The starting design was a 125-residue nanobody that the modelling could not place with confidence on its target, a DUF3828 domain-containing protein. All structures and outcomes here came from comparing computed predictions, not from measurement.

Target sequence: MKYKLFTFIFLSILCSVTNASNDDKCFEDSKSLITNLYKNYPVDGNKIIESADRKTISRFFSNQLTNMLVKDYACRSNLNGVCNIDFNILSNAQDDIGKFSILQATDNIVTVKFNTPTHGEFIDFLIENKGKCKIIKNIKYDNNTNLIKILQQ

Starting design: EVQLVESGGGLVQAGGSLRLFCAASGFTISDYGMAWLRQAPGKRREWVAYIRRHGLTYYADSVRDRFTISRDNAKNTVSLQMNSLKPEDTAIYFCAAPPPFTKISEILSNPGTHWGQGTQVTVSS

Folding the sequences together gives this model.
Amino acid sequence: MKYKLFTFIFLSILCSVTNASNDDKCFEDSKSLITNLYKNYPVDGNKIIESADRKTISRFFSNQLTNMLVKDYACRSNLNGVCNIDFNILSNAQDDIGKFSILQATDNIVTVKFNTPTHGEFIDFLIENKGKCKIIKNIKYDNNTNLIKILQQ
Amino acid sequence: EVQLVESGGGLVQAGGSLRLFCAASGFTISDYGMAWLRQAPGKRREWVAYIRRHGLTYYADSVRDRFTISRDNAKNTVSLQMNSLKPEDTAIYFCAAPPPFTKISEILSNPGTHWGQGTQVTVSS
């Protein structure tokens, strides 16, 4: 009948906790990728382009599409005008993002519907894998038009 | 001087077709999204169709599948093919060139929008 106990004092408060930034986080699920895209850009989807930050853009978009978006923004800034993008890339509308719903999410496609009177009803995000991460490789709009085709003008 | 001039309006019977044209001068439409709006007697001006610089098109629900907007940047023109016309399509039709990034809902209120003088379309029953 002898027992000795040592209680450990918790002393690890001095570890500097920096918020792990977005660079440690990827989206492993296509629905979550698109949901977070609209959460970060709920009104004007083109604010992601206006960041002009490859890390920010490439969190959601493929390397090819990131390069094209950065190039288009640089073209706009240098010309003080319009290059290829003159619309909200996340809504296929000539208005701000309204209410939306995700109708379908597979590993390769996320379909979004918008409830606004001034647009086509649906857009498709075409999804690819980058390792374990889901990433947008293109956005398909109505009328045989997609974001890559628009950016290649 | 910046100018938009509409043509092709007229009198047509219900079920008929018309093609409107809009000729731009003093600026290049290739830098603009282009729109058609209309104003019926006793009503406010309303948006009908919009075409982006790169050819994506948008239509009001009342004209979807009956009207087709198109652009010819080389000729500096925009057109509106109107099929299956109804008496309620009777209006003055205006061509407009709003500044880049102008929302369709804000075309009328944006002071940078270029306007034509309008062309009358009358659809008889």

Residues are numbered sequentially along each chain, not by an antibody scheme. Every replacement was made in the binder, on the best design so far, called the baseline.

The first design changed Phe101 to Tyr and Ile104 to Leu in CDR3, where no starting contacts could be assigned. The predicted outcome was about the same affinity, and the baseline stayed. Tyr101 hydrogen-bonded to the target's Arg76 and Cys83 backbone, and Leu104 lay against target Gln94, but these contacts brought no evident advantage.

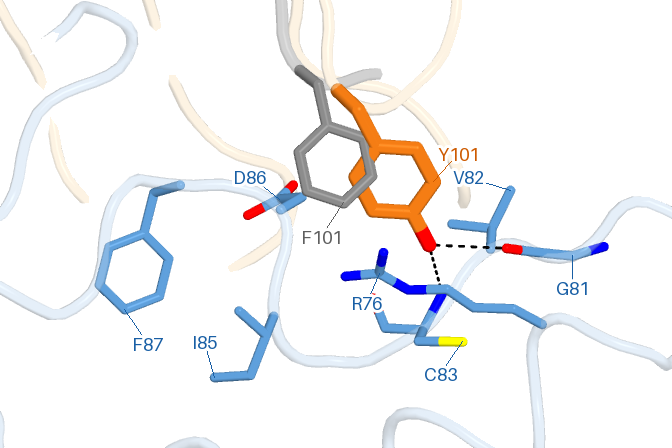
Phe101 to Tyr near target Arg76, Cys83 and Asp86, with the old side chain gray, the new one orange and target residues blue. In every panel, a dashed line is a polar contact in that particular model; the text counts only contacts that most of the models share.

His54 to Asn in CDR2 came with Leu108 to Glu in CDR3, again without reliable starting contacts. Against the baseline, the pair won on predicted binding and was carried forward. Asn54 only grazed the target's Ile150 and Gln153, and Glu108 made no lasting contact, so the contacts did not explain the gain.

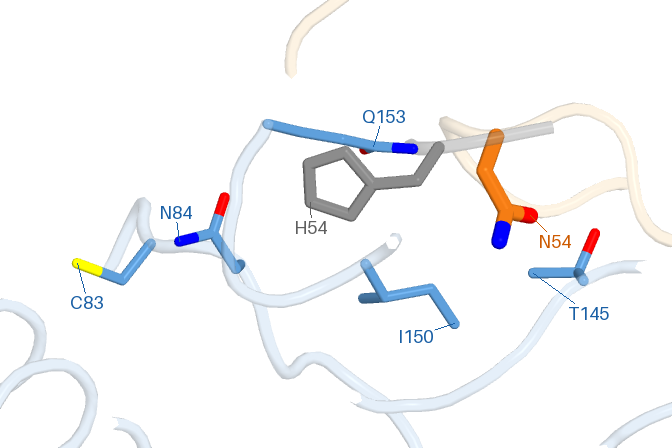
His54 to Asn near target Ile150 and Gln153.

Asp31 to Thr in CDR1 was paired with Arg53 to Gly in CDR2. Asp31 had no stable partner, while Arg53 touched target Val82, hydrogen-bonded to the target's Cys83 backbone and formed a salt bridge with its Asp86. The variant showed poorer predicted binding. It had no dependable placement, plausibly because glycine could replace none of the arginine's interactions.

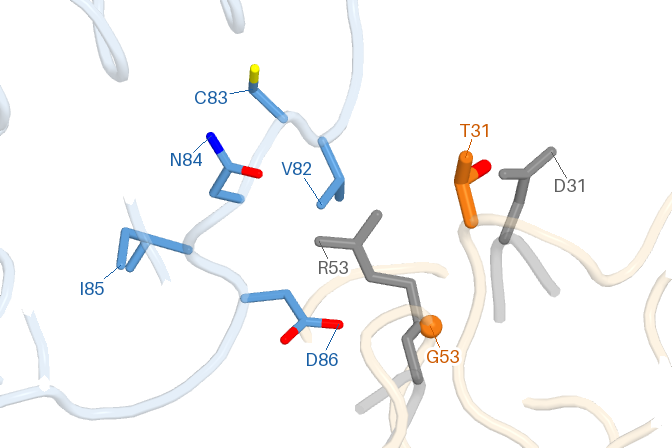
Arg53 to Gly and Asp31 to Thr, with target Val82, Cys83 and Asp86.

Arg53 to Lys and Tyr58 to Ile altered that same arginine and a CDR2 tyrosine that bonded to the target's Asn92 backbone and rested against its Ala93, Gln94, Thr118 and His119. These replacements were predicted to be detrimental to binding. The pose became uncertain, suggesting that retaining the charge could not make up for losing arginine's geometry, tyrosine's ring and hydroxyl, or both.

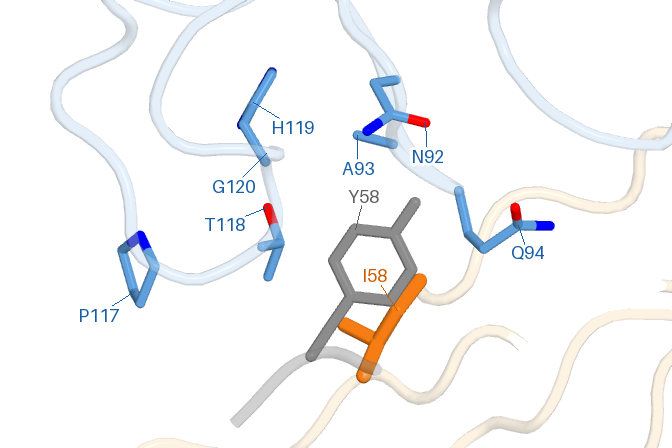
Tyr58 to Ile among target Asn92, Gln94, Thr118 and His119.

The next design changed Asp31 to Glu and, in CDR2, Leu56 to Lys. Asp31 lacked a steady contact, and Leu56 brushed target Asn92, Asp142 and Thr145. With both replacements, affinity was expected to rise, and this became the baseline. Glu31 reached target Val82 and Lys56 settled against target Asn92. Lysine probably suited this polar, acidic patch better than leucine, though neither replacement was tested alone.

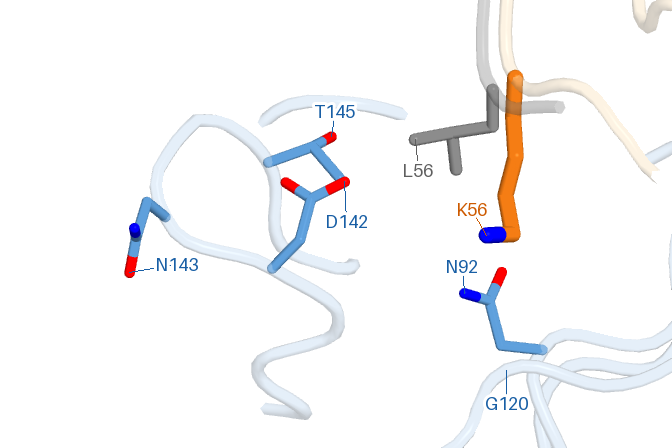
Leu56 to Lys near target Asn92, Asp142 and Thr145.

Asn54 to Phe was combined with Phe101 to Asp. Asn54 now had no regular partner, while Phe101 leaned on target Arg76, Ile85 and Asp86. The predicted outcome was a gain of affinity, and both were kept. Phe54 met target Gln153, Asp101 touched target Val82 and Asp86, and the binder's Pro100 gained a backbone hydrogen bond to target Gln94. The new ring contact or a better-seated CDR3 may have been responsible.

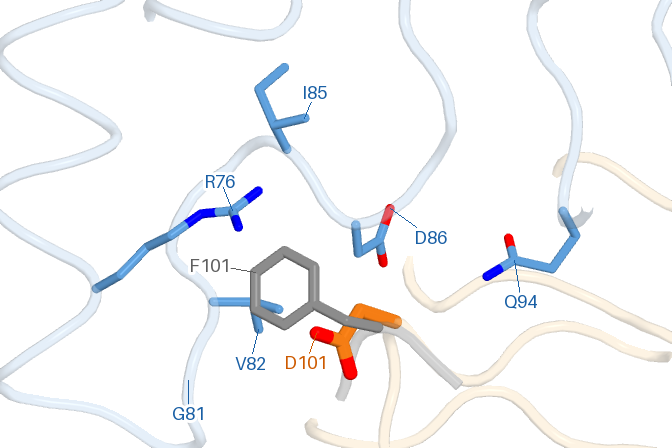
Phe101 to Asp near target Arg76, Val82 and Asp86.

Arg53 to Leu and Lys56 to Asn replaced residues that, in this baseline, formed salt bridges with target Asp86 and Asp142, respectively. Against the baseline, the pair lost heavily on predicted binding. No clear binding mode remained, probably because neutral side chains left both target carboxylates without their partners.

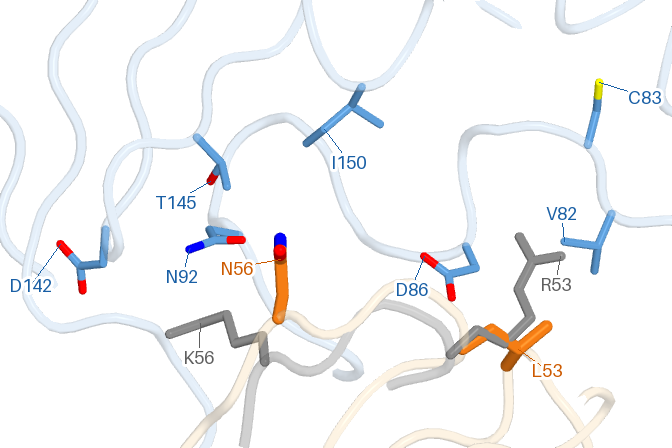
Arg53 to Leu and Lys56 to Asn, with target Asp86 and Asp142.

Glu31 to Pro was tried with Tyr50 to Pro. Glu31 skimmed target Asn80, and Tyr50, in CDR2, pressed against target Gln94. The variant showed much poorer modelled binding and could not be placed reliably. Proline restricts the backbone and lacks an amide hydrogen, so either replacement could have distorted the binding surface.

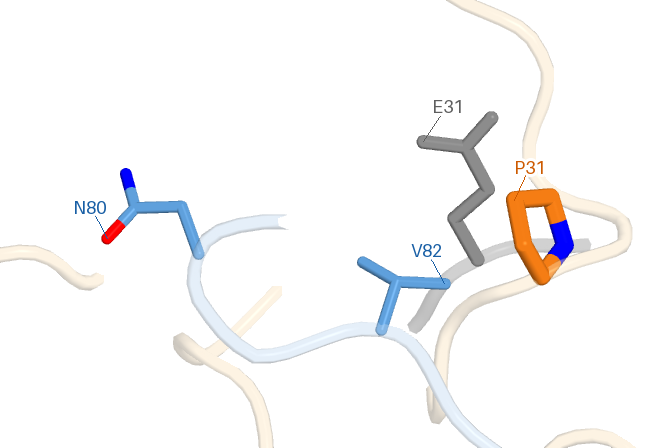
Glu31 to Pro near target Asn80 and Val82.

In CDR3, Pro100 to His accompanied Lys103 to Leu. Pro100 touched target Val82 and bonded to target Gln94, while Lys103 made a salt bridge with target Asp96. The pair was predicted to be highly detrimental to binding, leaving no settled pose. Losing the charge pair or proline's hold on the loop shape could account for this.

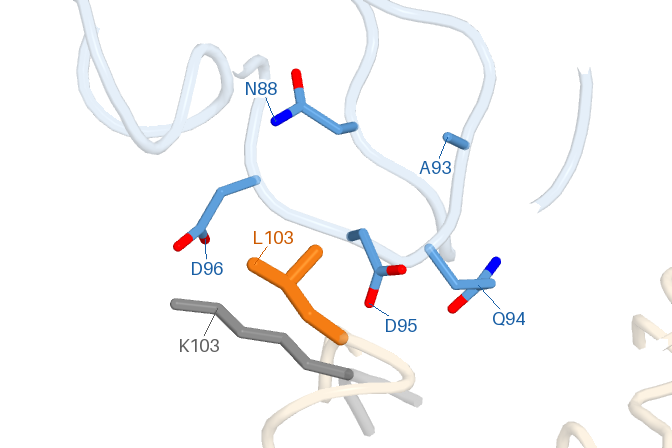
Lys103 to Leu near target Asp95 and Asp96.

Lys56 to Leu and Asp101 to Tyr changed the partner of target Asp142 and the residue lying on target Val82 and Asp86. With these, affinity was expected to fall sharply. Tyr101 contacted target Arg76 and bonded to the backbone of target Gly81 and Cys83, but Leu56 made only glancing contacts. The lost salt bridge, along with the loss of binder Arg52 and Pro100 contacts to target Gln94, apparently outweighed the additions.

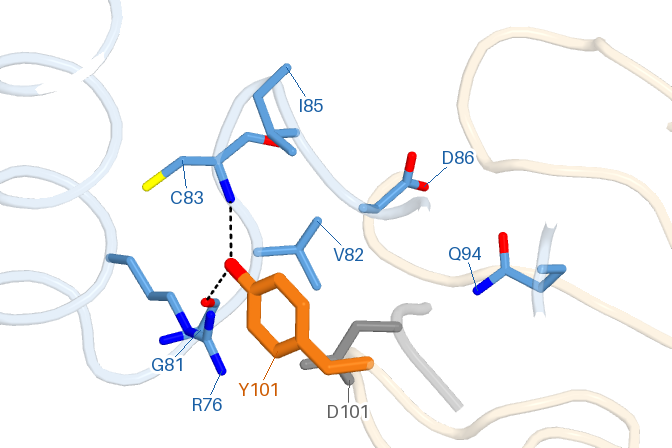
Asp101 to Tyr near target Arg76, Gly81 and Cys83.

Another design combined Glu31 to Ser, at the faint contact with target Asn80, and Lys56 to Leu, at the bridge to target Asp142. The predicted outcome was a loss of affinity. Ser31 found no steady partner, Leu56 lay against target Thr145, and binder Pro100 lost its bond to target Gln94. The missing salt bridge was again a likely contributor.

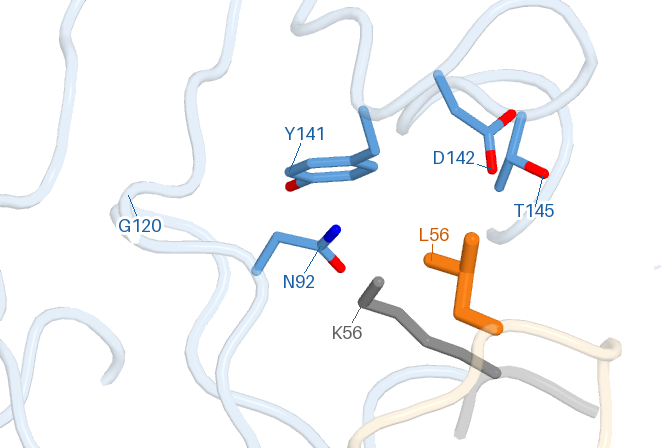
Lys56 to Leu near target Asn92, Asp142 and Thr145.

Ile104 to Ser and Ser105 to Lys altered neighbours in CDR3. Ile104 sat against target Gln94 and Thr118, bonding backbone to backbone with the former, and Ser105 hydrogen-bonded to target Asp95. Against the baseline, this design lost by a wide margin on computed binding, and its placement was unclear. A lysine near that aspartate seemingly could not substitute for the isoleucine's bulk and serine's short-range bond.

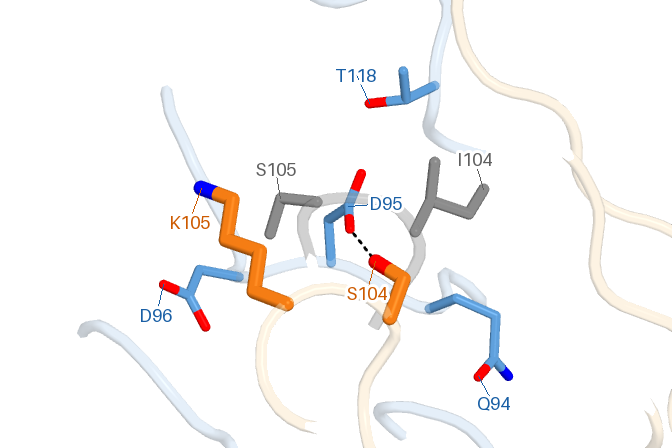
Ile104 to Ser and Ser105 to Lys, with target Gln94, Asp95 and Thr118.

Asp101 to Glu came with Thr102 to Ala. Asp101 touched target Val82 and Asp86, and Thr102 bonded through its backbone to target Gln94. The variant showed essentially unchanged predicted binding and was not adopted. Glu101 formed a salt bridge with target Arg76, without net benefit to the design. Ala102 kept the backbone bond, which probably explained why it was tolerated.

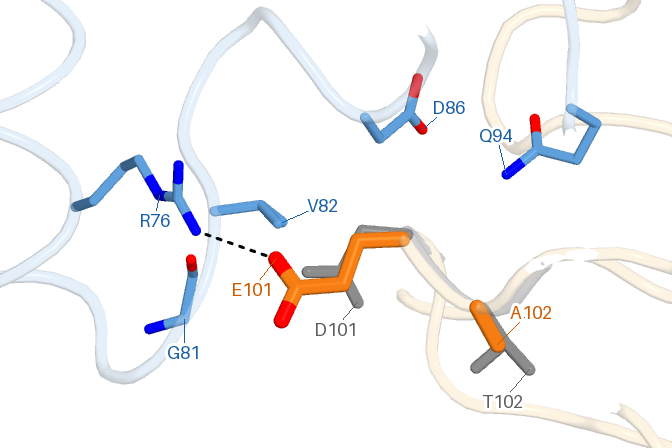
Asp101 to Glu and Thr102 to Ala, with target Arg76 and Gln94.

Tyr50 to Leu and Arg52 to Lys changed CDR2 residues that both adjoined target Gln94. Arg52 also touched target Phe87 and hydrogen-bonded to target Asn92. Applied to this binder, the pair was predicted to harm binding severely. No reliable pose emerged, perhaps because the site favored the flat ring and guanidinium group over aliphatic substitutes.

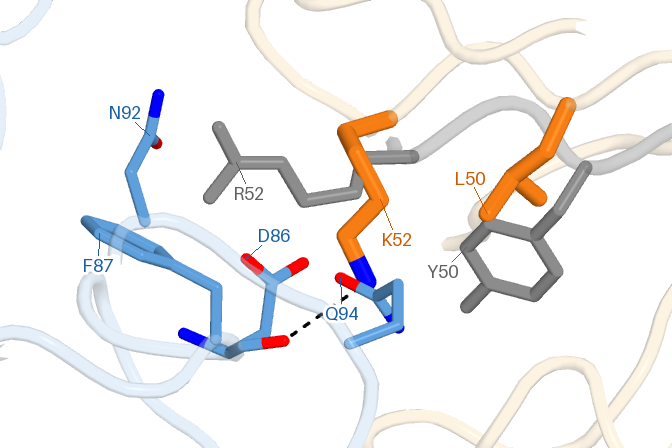
Arg52 to Lys and Tyr50 to Leu, with target Phe87, Asn92 and Gln94.

Thr102 to Ser and Ile104 to Asn replaced residues whose backbones both bonded to target Gln94. Should the binder carry them, its affinity was expected to fall. Ser102 kept its bond, whereas the backbone of Asn104 bonded to target Asp95 instead. Target Thr118 lost contact with binder positions 47, 58 and 104, suggesting that isoleucine had helped hold a nonpolar cluster together.

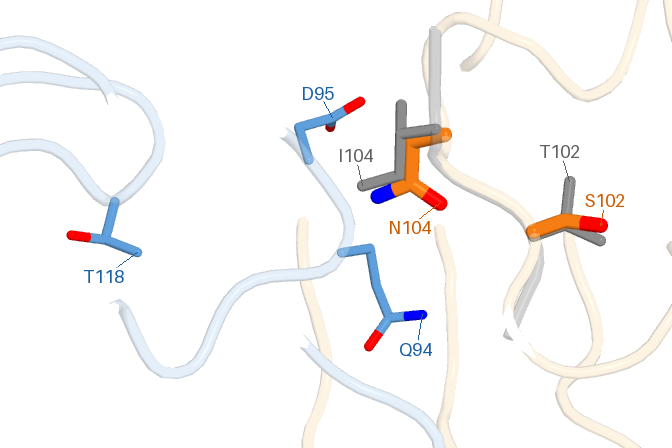
Ile104 to Asn and Thr102 to Ser, with target Gln94, Asp95 and Thr118.

Phe54 to His and Ser105 to Arg changed the ring resting on target Gln153 and the hydroxyl bonded to target Asp95. The predicted outcome was a large loss of affinity, with no trustworthy placement. Arginine, like lysine earlier, may have been too long for position 105, although the histidine could also have contributed.

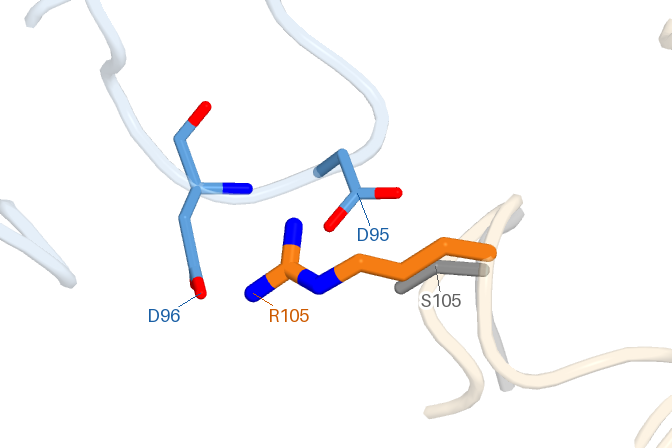
Ser105 to Arg, laid onto the baseline's pose, near target Asp95 and Asp96.

Phe54 to Arg was joined by Lys56 to Leu, at the contacts with target Gln153 and Asp142, respectively. Against the baseline, the pair fell far behind on predicted binding. Arg54 hydrogen-bonded to target Asn84 and Gln153, and Leu56 touched target Thr145. As in the other returns to Leu56, the salt bridge and the binder's Pro100 bond disappeared, and new contacts apparently did not compensate.

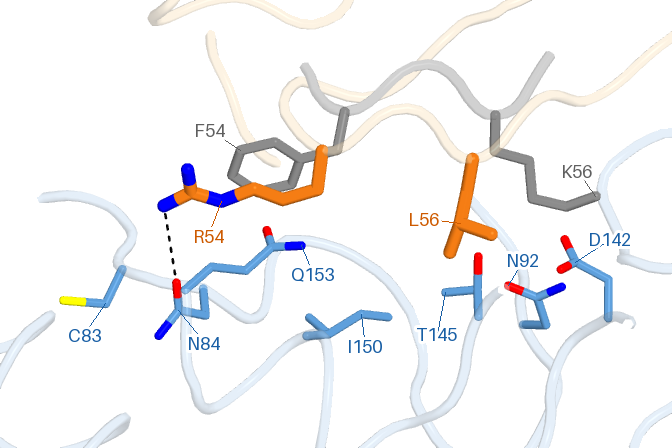
Phe54 to Arg and Lys56 to Leu, with target Asn84, Asp142 and Gln153.

Arg52 to Leu and Phe54 to Tyr altered the arginine among target Phe87, Asn92 and Gln94 and the ring on target Gln153. The variant showed far poorer predicted binding and no definite pose. Leucine's inability to make the arginine's hydrogen bond was a plausible cause, though the tyrosine's effect could not be separated.

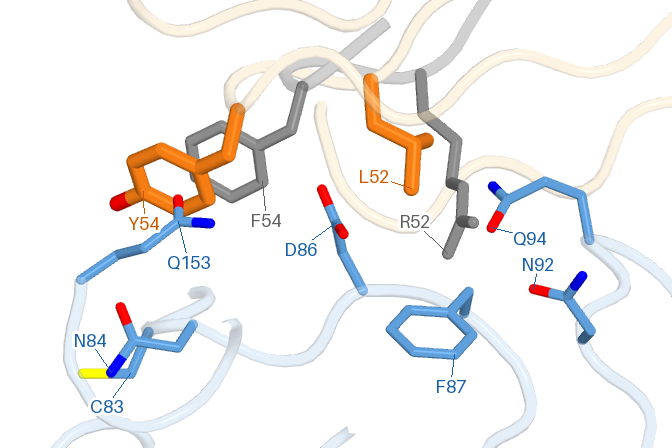
Arg52 to Leu and Phe54 to Tyr, with target Phe87, Asn92 and Gln153.

The best design overall was the one that introduced Phe54 and Asp101. Relative to the start, it carried Asp31 to Glu, His54 to Phe, Leu56 to Lys, Phe101 to Asp and Leu108 to Glu. Its predicted binding was far better, and its interface was modelled with moderate confidence.

Final design: EVQLVESGGGLVQAGGSLRLFCAASGFTISEYGMAWLRQAPGKRREWVAYIRRFGKTYYADSVRDRFTISRDNAKNTVSLQMNSLKPEDTAIYFCAAPPPDTKISEIESNPGTHWGQGTQVTVSS

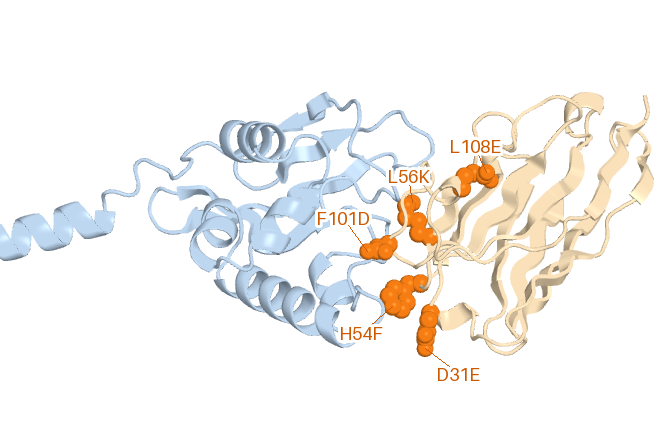
The final complex, with the target pale blue, the binder pale orange and side chains that differ from the start as orange spheres.

The predictions favored a binder that gripped the target's loop from Asn92 to Asp96 with both CDR2 and CDR3. Target Gln94 was central, surrounded by binder Tyr50, Arg52, Tyr58 and Ile104 and bonded to the CDR3 backbone. Positive side chains at binder positions 53, 56 and 103 met target Asp86, Asp142 and Asp96, respectively. The favored binder kept aromatics at 50, 54 and 58, arginines at 52 and 53, proline at 100, a hydrophobic residue at 104 and a small hydroxyl at 105. Either acidic residue suited position 101, and 102 tolerated alanine.

Because replacements came in pairs, these preferences remained inferences. The predictions argued against neutralizing those positive charges, swapping the arginines for lysine, making 104 polar, putting long basic side chains at 105 or introducing prolines at 31 and 50, and against buying new hydrogen bonds at the cost of the grip on target Gln94.